Substitutions in a minibinder against a Listeriaceae Aha1-like protein

The target is a Listeriaceae protein containing an Activator of Hsp90 ATPase homologue 1/2-like C-terminal domain, and the sequence used may cover only one domain of it.

Target sequence: MQEKYQKITDTSGIMTFELELDSKIAKVWELIATTKGFAQWFPELSVGESGVDGLILFDFGNGEYEEMTITVYEPKSILEYTWDKNRVRFQLTDQGEKTTLRFTEEINELTTHTPRDISGWHMCLQKIQGILENKDVSFTEDEFLALFDKYQALMN

Starting binder, 65 residues: MPPLTEDQPRERRGIAPFMQLFFGLPVATLEPALPAMAGMTEREAIEFVLAYGREKKAEEERRRR

The two are predicted to dock like this:
Amino acid sequence: MQEKYQKITDTSGIMTFELELDSKIAKVWELIATTKGFAQWFPELSVGESGVDGLILFDFGNGEYEEMTITVYEPKSILEYTWDKNRVRFQLTDQGEKTTLRFTEEINELTTHTPRDISGWHMCLQKIQGILENKDVSFTEDEFLALFDKYQALMN
Amino acid sequence: MPPLTEDQPRERRGIAPFMQLFFGLPVATLEPALPAMAGMTEREAIEFVLAYGREKKAEEERRRR
């Protein structure tokens, strides 16, 4: 997985992850853009309503939830939705038997929480790859702390 | 840097992936512990959540036996 941070201001930037998936684009889309897909790698998330101005729902499991607005919806191509004050985009490129996934987070408000949020997305993207390739993906607690330290340093 | 307790939705979003990935537990499991994280640095908060998640996982396994 390739990783790039582009600083825009002291409090904003773009984090990009790019990975090649050994799976066809339709299967990748089902995993990243449907409730059944989310249940496998991010079970708090579900699709409330598809399409632009639709919703991704974050269920906190206590009767509370948060709504994220879908800002781009192009099936088998692009899903983008709000993420707190930021935006996350999943962009798929068809490579025949493989799919290129480009994940970006447009960071409008860089805070002390941002490196942890990005470390979570890093692990989610590796889990997605593992599911599609029938591989078990796990992280040790020390490996997560190393990811956090890396992204904290990268974003400073 | 701001205290973590005043931004609980952000805590839940930023913690949910690793509660699931490490412990297979819903993020709501963390709710009673959020006040104890006040004044922690991000690294301290992560270490706390990991320790808390290990304990809750162990409690769940004991109840099933």

The site on the target has a hydrophobic center that includes Phe42, Phe58, Trp83, Met123 and Phe144. Around it lie the acidic Glu64, Glu66, Asp84 and Glu141, along with His113 and Arg116. The binder engages it mainly through helices 1 and 3. All structures and binding effects described here are computed, and none is measured. Substitutions are always in the binder, and the residues they contact belong to the target.

Glu42Asp shortens a helix 3 residue that hydrogen-bonds to target His113, forms a salt bridge with Arg116 and lies against Thr112 and Phe148. Under this substitution, predicted affinity hardly moves, so Glu42 stays. Aspartate keeps the same partners, which suggests that either length can place the carboxylate.

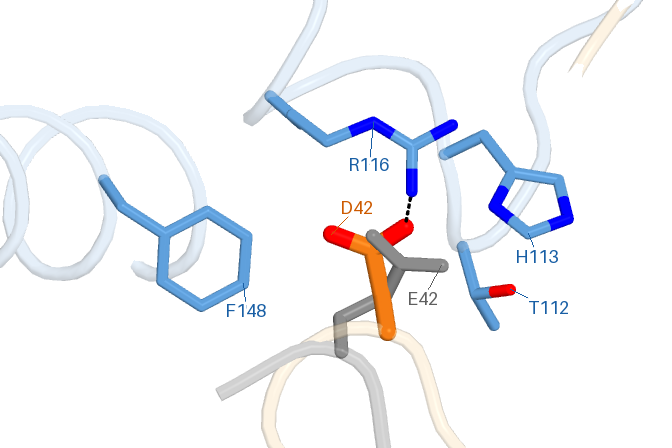
Glu42Asp is shown with the old side chain in gray, the new one in orange, and target Thr112, His113, Arg116 and Phe148 in blue. Dashes in these pictures mark polar contacts in a single prediction; the discussion ignores those that don't recur across predictions.

Arg10Pro replaces a helix 1 arginine that pairs with target Asp84 and Glu109 and touches His113. The variant is predicted to gain affinity and becomes the running best. Proline keeps only the His113 contact, so the contacts do not explain the gain. Its rigid ring may suit a position near the start of the helix.

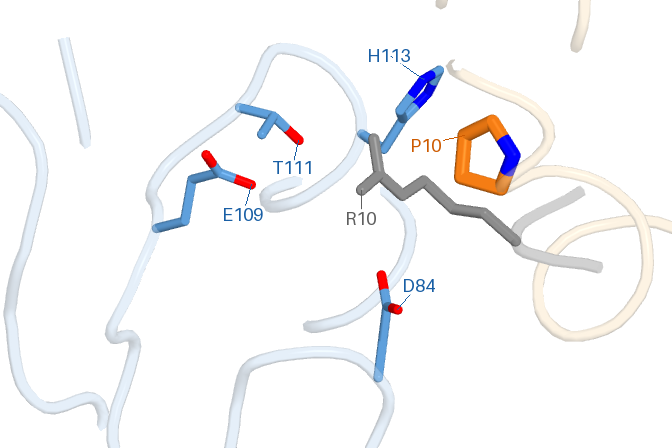
Arg10Pro is shown with target Asp84, Glu109 and His113.

In Glu11Tyr + Arg13Met + Phe18Val + Arg43Tyr, the outgoing Glu11 touches target His113, Arg13 pairs with Glu66 and Asp84, Phe18 rests on Arg116 and Phe144, and Arg43 of helix 3 pairs with Asp149. The computed verdict is improved binding, and all four are carried forward. Tyr11 lies against His113 and Arg116, with a backbone hydrogen bond to the latter. Met13 sits among Phe58, Phe60, Glu66 and Trp83, while Val18 keeps Phe144 and Tyr43 touches Phe148. Uncharged packing may help, but this variant alone cannot assign credit.

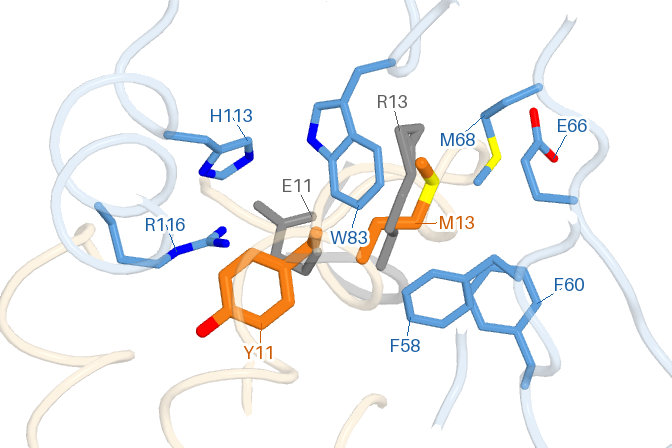
Arg13Met and Glu11Tyr are shown with target Phe58, Phe60, Trp83, His113 and Arg116.

Tyr11Glu removes the ring that lies on target His113 and Arg116. The prediction suggests poorer binding, and Tyr11 stays. Glutamate loses those contacts and sits near the like charges of Asp84 and Asp117. This isolates a benefit of tyrosine, probably a broad, neutral surface in a place with acidic neighbors.

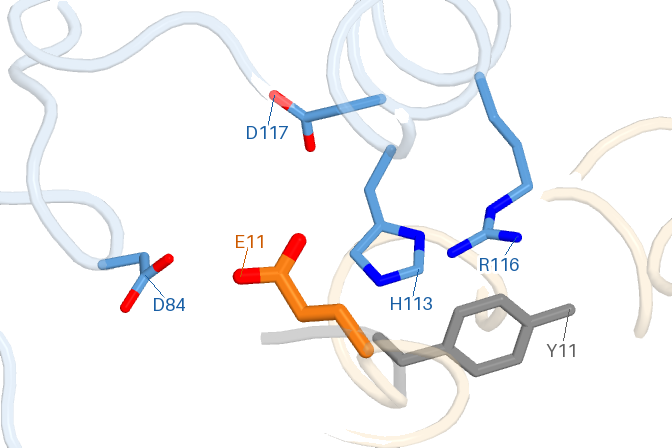
Tyr11Glu is shown with target Asp84, His113, Arg116 and Asp117.

Tyr11Glu + Gln20Val + Leu21Phe + Glu47Leu removes the same ring and changes Gln20 on target Pro43, Leu21 on Met123 and Lys127, and Glu47 at the edge of Leu145. This binder is expected to bind more weakly than the running best and is set aside. Glu11 finds no stable partner, while Val20 adds Glu44, Phe21 trades Lys127 for Phe139, and Leu47 settles on Leu145. Losing the tyrosine could be enough to explain the decline.

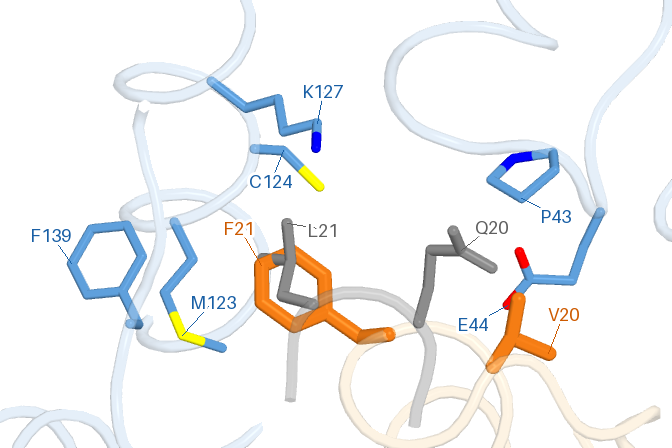
Leu21Phe and Gln20Val are shown with target Pro43, Glu44, Met123 and Phe139.

Leu50Tyr enlarges a helix 3 residue that rests on target Glu141. The variant loses a great deal of predicted affinity, and Leu50 stays. Tyrosine hydrogen-bonds to the backbone of Phe139 and Thr140, but the binder shifts, and its Arg12 and Met13 lose target Glu64 and Phe58, respectively. The ring probably cannot fit without disturbing helix 1.

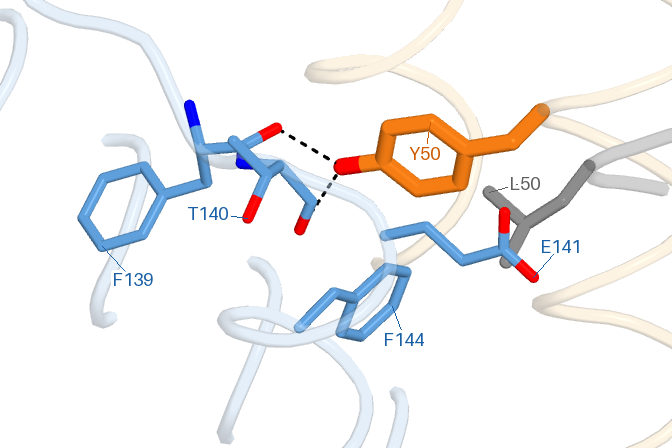
Leu50Tyr is shown with target Phe139, Thr140, Glu141 and Phe144.

Phe22Val trims a helix 1 residue that spans target Met123, Phe139, Thr140, Glu141 and Phe144. With this substitution, modelled affinity moves upward, giving a new running best. Valine touches only Phe139 and Glu141, but binder Leu21 now reaches Cys124 and makes a backbone-to-backbone hydrogen bond with Phe139, and binder Phe23 meets Glu141. A smaller side chain seems to let this end of the helix sit closer.

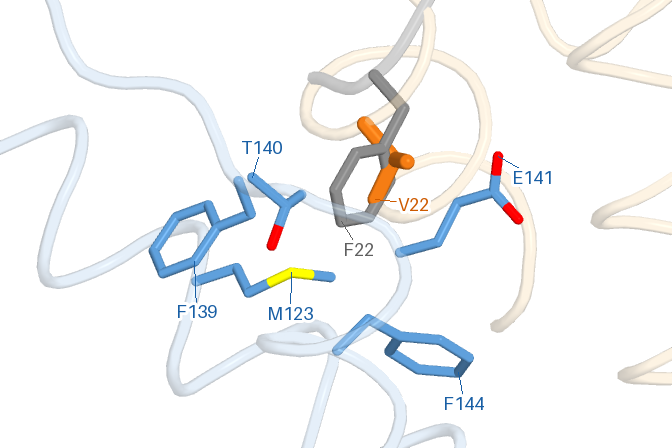
Phe22Val is shown with target Met123, Phe139, Glu141 and Phe144.

Leu4Tyr + Arg12Pro + Glu42Trp + Leu50Ile alters loop residue Leu4 on target His113, Arg12 on Phe60 and Glu64, Glu42 on His113 and Arg116, and Leu50 on Glu141, Phe144 and Leu145. The variant is predicted to lose affinity sharply and is dropped. It has no reliable bound arrangement from which to read contacts. Proline may disrupt helix 1, and tryptophan cannot replace the salt bridge of Glu42, but neither is tested alone.

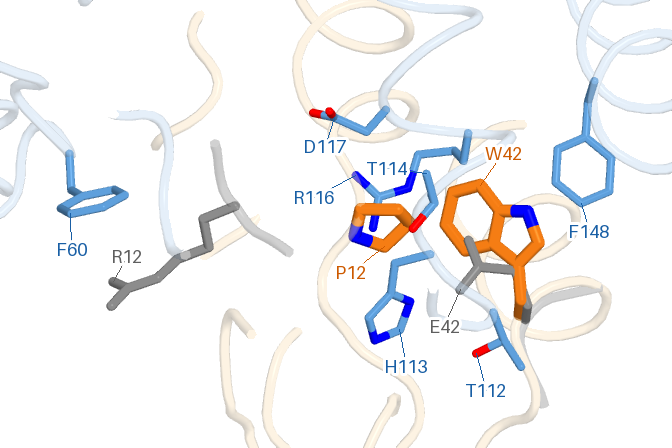
Glu42Trp and Arg12Pro are laid onto the earlier design's pose, with target Phe60, His113, Arg116 and Phe148.

Tyr11Phe + Leu21Ala + Val22Gly + Ile46Leu changes Tyr11 on target His113 and Arg116, Leu21 on Met123, Cys124 and Lys127, Val22 on Phe139 and Glu141, and Ile46 on Arg116, Phe144 and Phe148. The predicted verdict is greatly reduced binding, and the running best stands. Phe11 keeps only Arg116, Ala21 touches Met123 and Phe144, Gly22 makes little contact, and Leu46 lies on Leu145 and Phe148. Shrinking two adjacent side chains may leave the hydrophobic center underfilled.

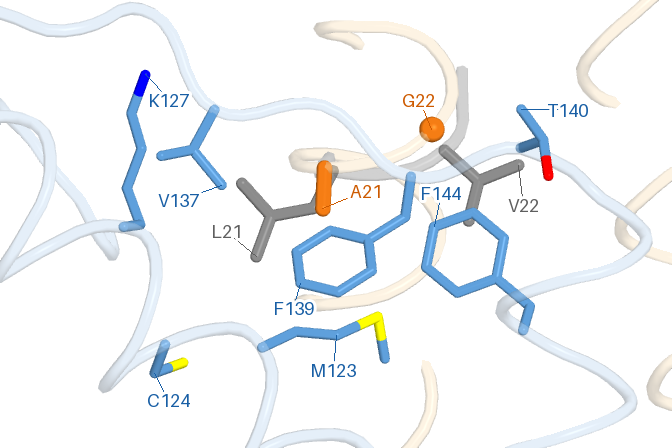
Leu21Ala and Val22Gly are shown with target Met123, Cys124, Lys127, Phe139 and Phe144.

Tyr11Glu + Arg12Leu + Leu21Ala + Glu42Asp replaces Tyr11 and Glu42 beside target His113 and Arg116, Arg12 paired with Glu64, and Leu21 on Met123, Cys124 and Lys127. The calculation suggests poorer binding, so none is kept. Glu11 and Asp42 hydrogen-bond to His113 but miss Arg116, Leu12 keeps only Phe60, and Ala21 loses Cys124 and Lys127. Since aspartate at 42 is tolerated alone, positions 11 and 21 are plausible causes.

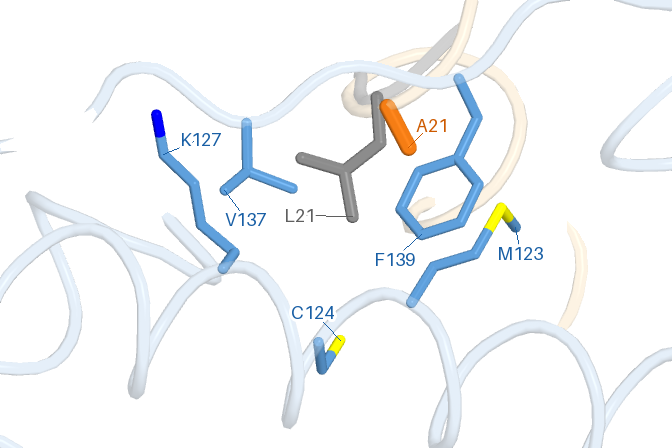
Leu21Ala is shown with target Met123, Cys124, Lys127 and Phe139.

Pro9Arg changes a residue at the start of helix 1 that rests on target Phe60. This binder is expected to bind about as strongly as the running best, which is retained. Arginine also rests on Phe60 and forms no salt bridge, so its charge appears to add little here.

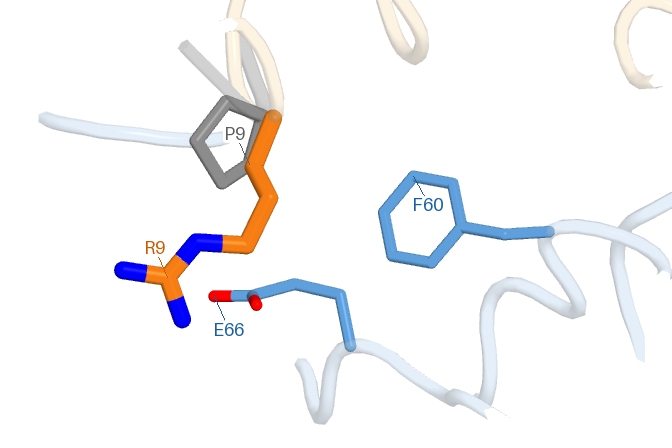
Pro9Arg is shown with target Phe60 and Glu66.

Pro9Lys + Tyr11Glu + Leu21Ala + Val22Phe replaces Pro9 on target Phe60, Tyr11 on His113 and Arg116, and the Leu21 and Val22 pair beside Phe139. The variant loses much of its computed affinity and is set aside. Lys9 keeps Phe60, Glu11 has no lasting contact, Ala21 still touches Met123 and Cys124, and Phe22 regains its broad footprint. The result probably reflects undoing both Tyr11 and Val22, each favored in a single substitution.

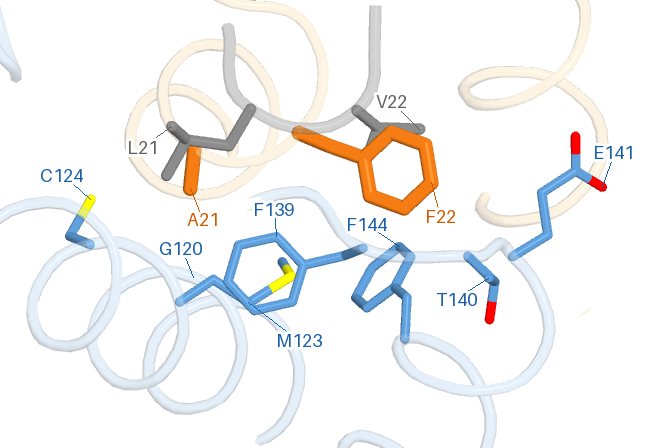
Leu21Ala and Val22Phe are shown with target Met123, Cys124, Phe139, Glu141 and Phe144.

Pro10Lys + Tyr11Trp + Val18Met + Glu47Ile changes Pro10 on target Asp84, Tyr11 on His113 and Arg116, Val18 on Phe144, and Glu47, which has no stable partner. Under these substitutions, predicted affinity stays about level, and none is adopted. Lys10 pairs with Asp84, Trp11 reproduces the tyrosine's contacts, Met18 adds Met123, and Ile47 grazes Leu145. Another aromatic seems acceptable at 11, while any gains may be offset as binder Leu21 loses Cys124 and Leu50 loses Phe144.

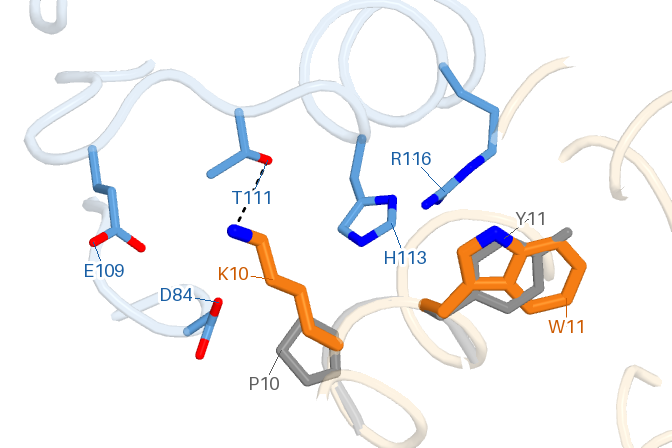
Pro10Lys and Tyr11Trp are shown with target Asp84, His113 and Arg116.

Leu21Asp + Tyr43Glu + Ile46Tyr + Glu47Ile alters Leu21 on target Met123, Cys124 and Lys127, Tyr43 on Phe148, Ile46 on Arg116, Phe144 and Phe148, and the unengaged Glu47. The variant is expected to lose affinity heavily and is dropped. Its placement on the target is too uncertain to assign contacts. Burying a charge at 21 and crowding position 46 are possible reasons.

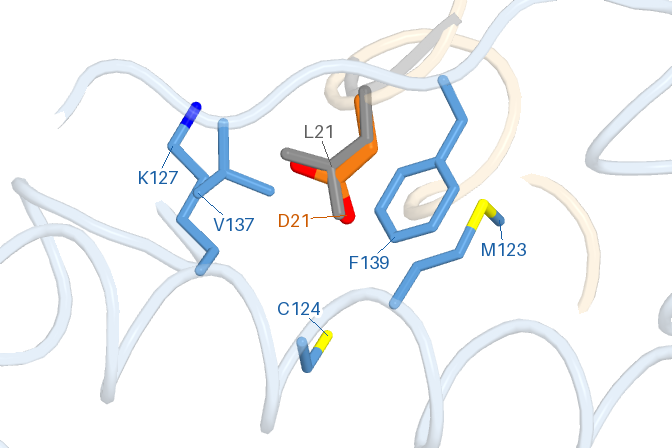
Leu21Asp is shown with target Met123, Cys124, Lys127 and Phe139.

Ile15Phe puts a ring where a helix 1 isoleucine leans on target Arg116. The modelled verdict is essentially unchanged binding, and Ile15 stays. Phenylalanine also leans on Arg116, but binder Tyr11 loses its packing there and Gly14 its backbone hydrogen bond, so the ring may simply exchange one contact for others.

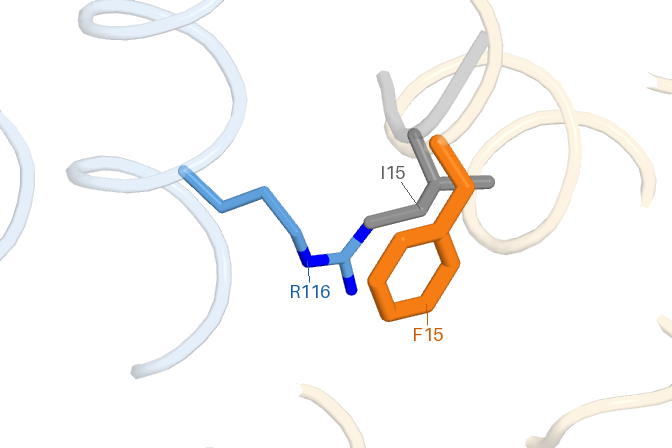
Ile15Phe is shown with target Arg116.

Pro9Arg + Pro10Arg + Arg12Leu + Met13Arg changes Pro9 on target Phe60, Pro10 on Asp84, Arg12 on Phe60 and Glu64, and Met13 among Phe58, Phe60, Glu66, Met68 and Trp83. The prediction suggests better binding, and this becomes the running best. Arg9 now forms salt bridges with Glu64 and Glu66, and Leu12 covers Phe60. Arg10 and Arg13 both pair with Asp84, although Arg10 also nears the like charge of Lys85. Binder Leu4 gains Phe60 and Glu64. Since Pro9Arg alone is neutral and Arg10 earlier ranks below proline, the benefit probably depends on how the charges are arranged together.

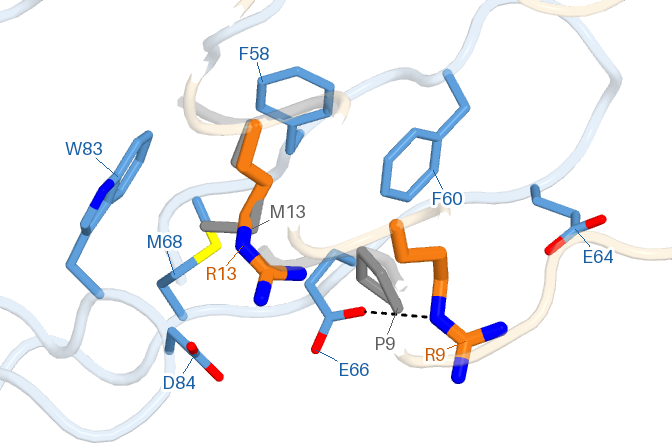
Met13Arg and Pro9Arg are shown with target Phe58, Phe60, Glu64, Glu66, Trp83 and Asp84.

Ile15Phe, made in this new background, again replaces an isoleucine on target Arg116. This binder is predicted to bind about as strongly as the running best, so isoleucine remains. The ring takes up the Arg116 contact while binder Tyr11 loses it, suggesting the same exchange.

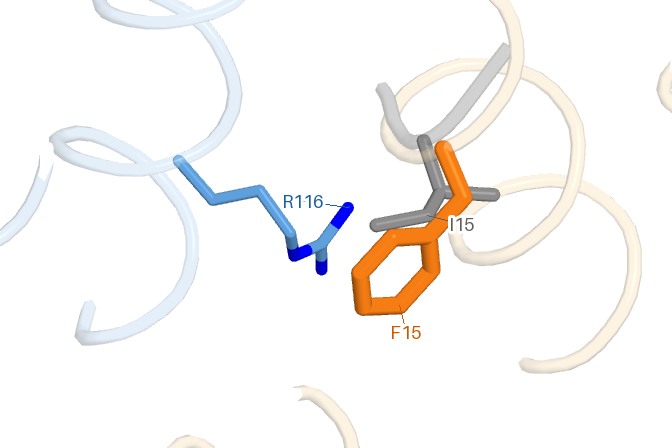
Ile15Phe is shown beside target Arg116.

Gly14Lys + Val18Met + Val22Trp + Glu31Trp enlarges Gly14, which skims target Arg116 and Asp117, Val18 on Met123 and Phe144, Val22 on Phe139 and Glu141, and Glu31 of helix 2 on Asn62. The variant shows a large loss of predicted affinity and is not kept. Lys14 pairs with Asp84, Met18 adds Arg116, and Trp22 and Trp31 hydrogen-bond to the backbone of Phe139 and Phe60, respectively. However, binder Arg13 loses its packing against Asp84, and Ile15 loses Arg116. Bulk at 14 or 22 may unseat helix 1.

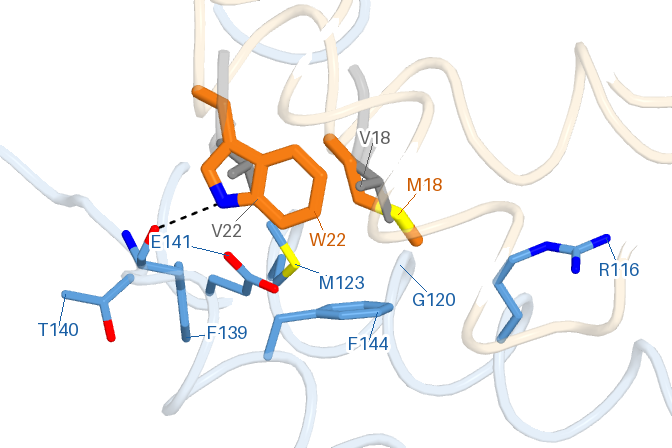
Val22Trp and Val18Met are shown with target Arg116, Met123, Phe139 and Phe144.

The best design overall is the one produced by Pro9Arg + Pro10Arg + Arg12Leu + Met13Arg. Relative to the start it carries Pro9Arg + Glu11Tyr + Arg12Leu + Phe18Val + Phe22Val + Arg43Tyr, and it is predicted to bind far better, with a confidently modelled interface.

Final binder: MPPLTEDQRRYLRGIAPVMQLVFGLPVATLEPALPAMAGMTEYEAIEFVLAYGREKKAEEERRRR

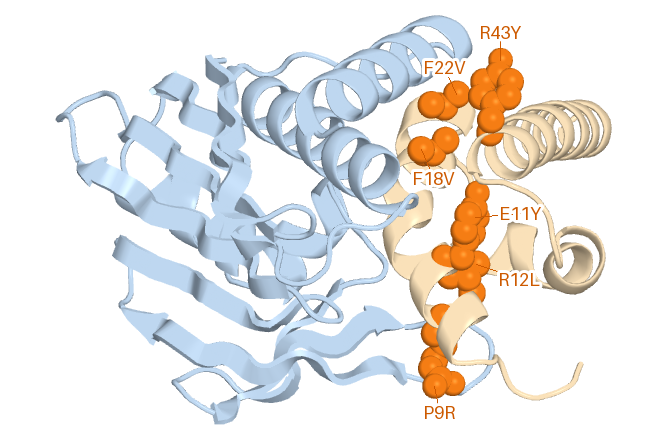
The final complex is shown with the target in pale blue, the binder in pale orange, and side chains that differ from the start as orange spheres.

The predictions favor a helix 1 that begins with positive charge and continues with compact hydrophobic side chains. Binder Arg9, Arg10 and Arg13 meet target Glu64, Glu66 and Asp84, and are supported as a set with Leu12 on Phe60. Binder Ala16, Pro17, Val18 and Leu21 cover the hydrophobic center. The clearest individual preferences are tyrosine over glutamate at 11, against target His113 and Arg116, and valine over phenylalanine at 22, beside Phe139. Position 15 accepts isoleucine or phenylalanine.

On helix 3, the favored designs keep a carboxylate at 42 for target His113 and Arg116, with Ile46 and Leu50 against target Phe144. The predictions argue directly against glutamate at 11, phenylalanine at 22 and tyrosine at 50. With less certainty, because they appear only in combinations, they also discourage alanine or aspartate at 21, glycine or tryptophan at 22, proline at 12, and added bulk at 14, 42 or 46.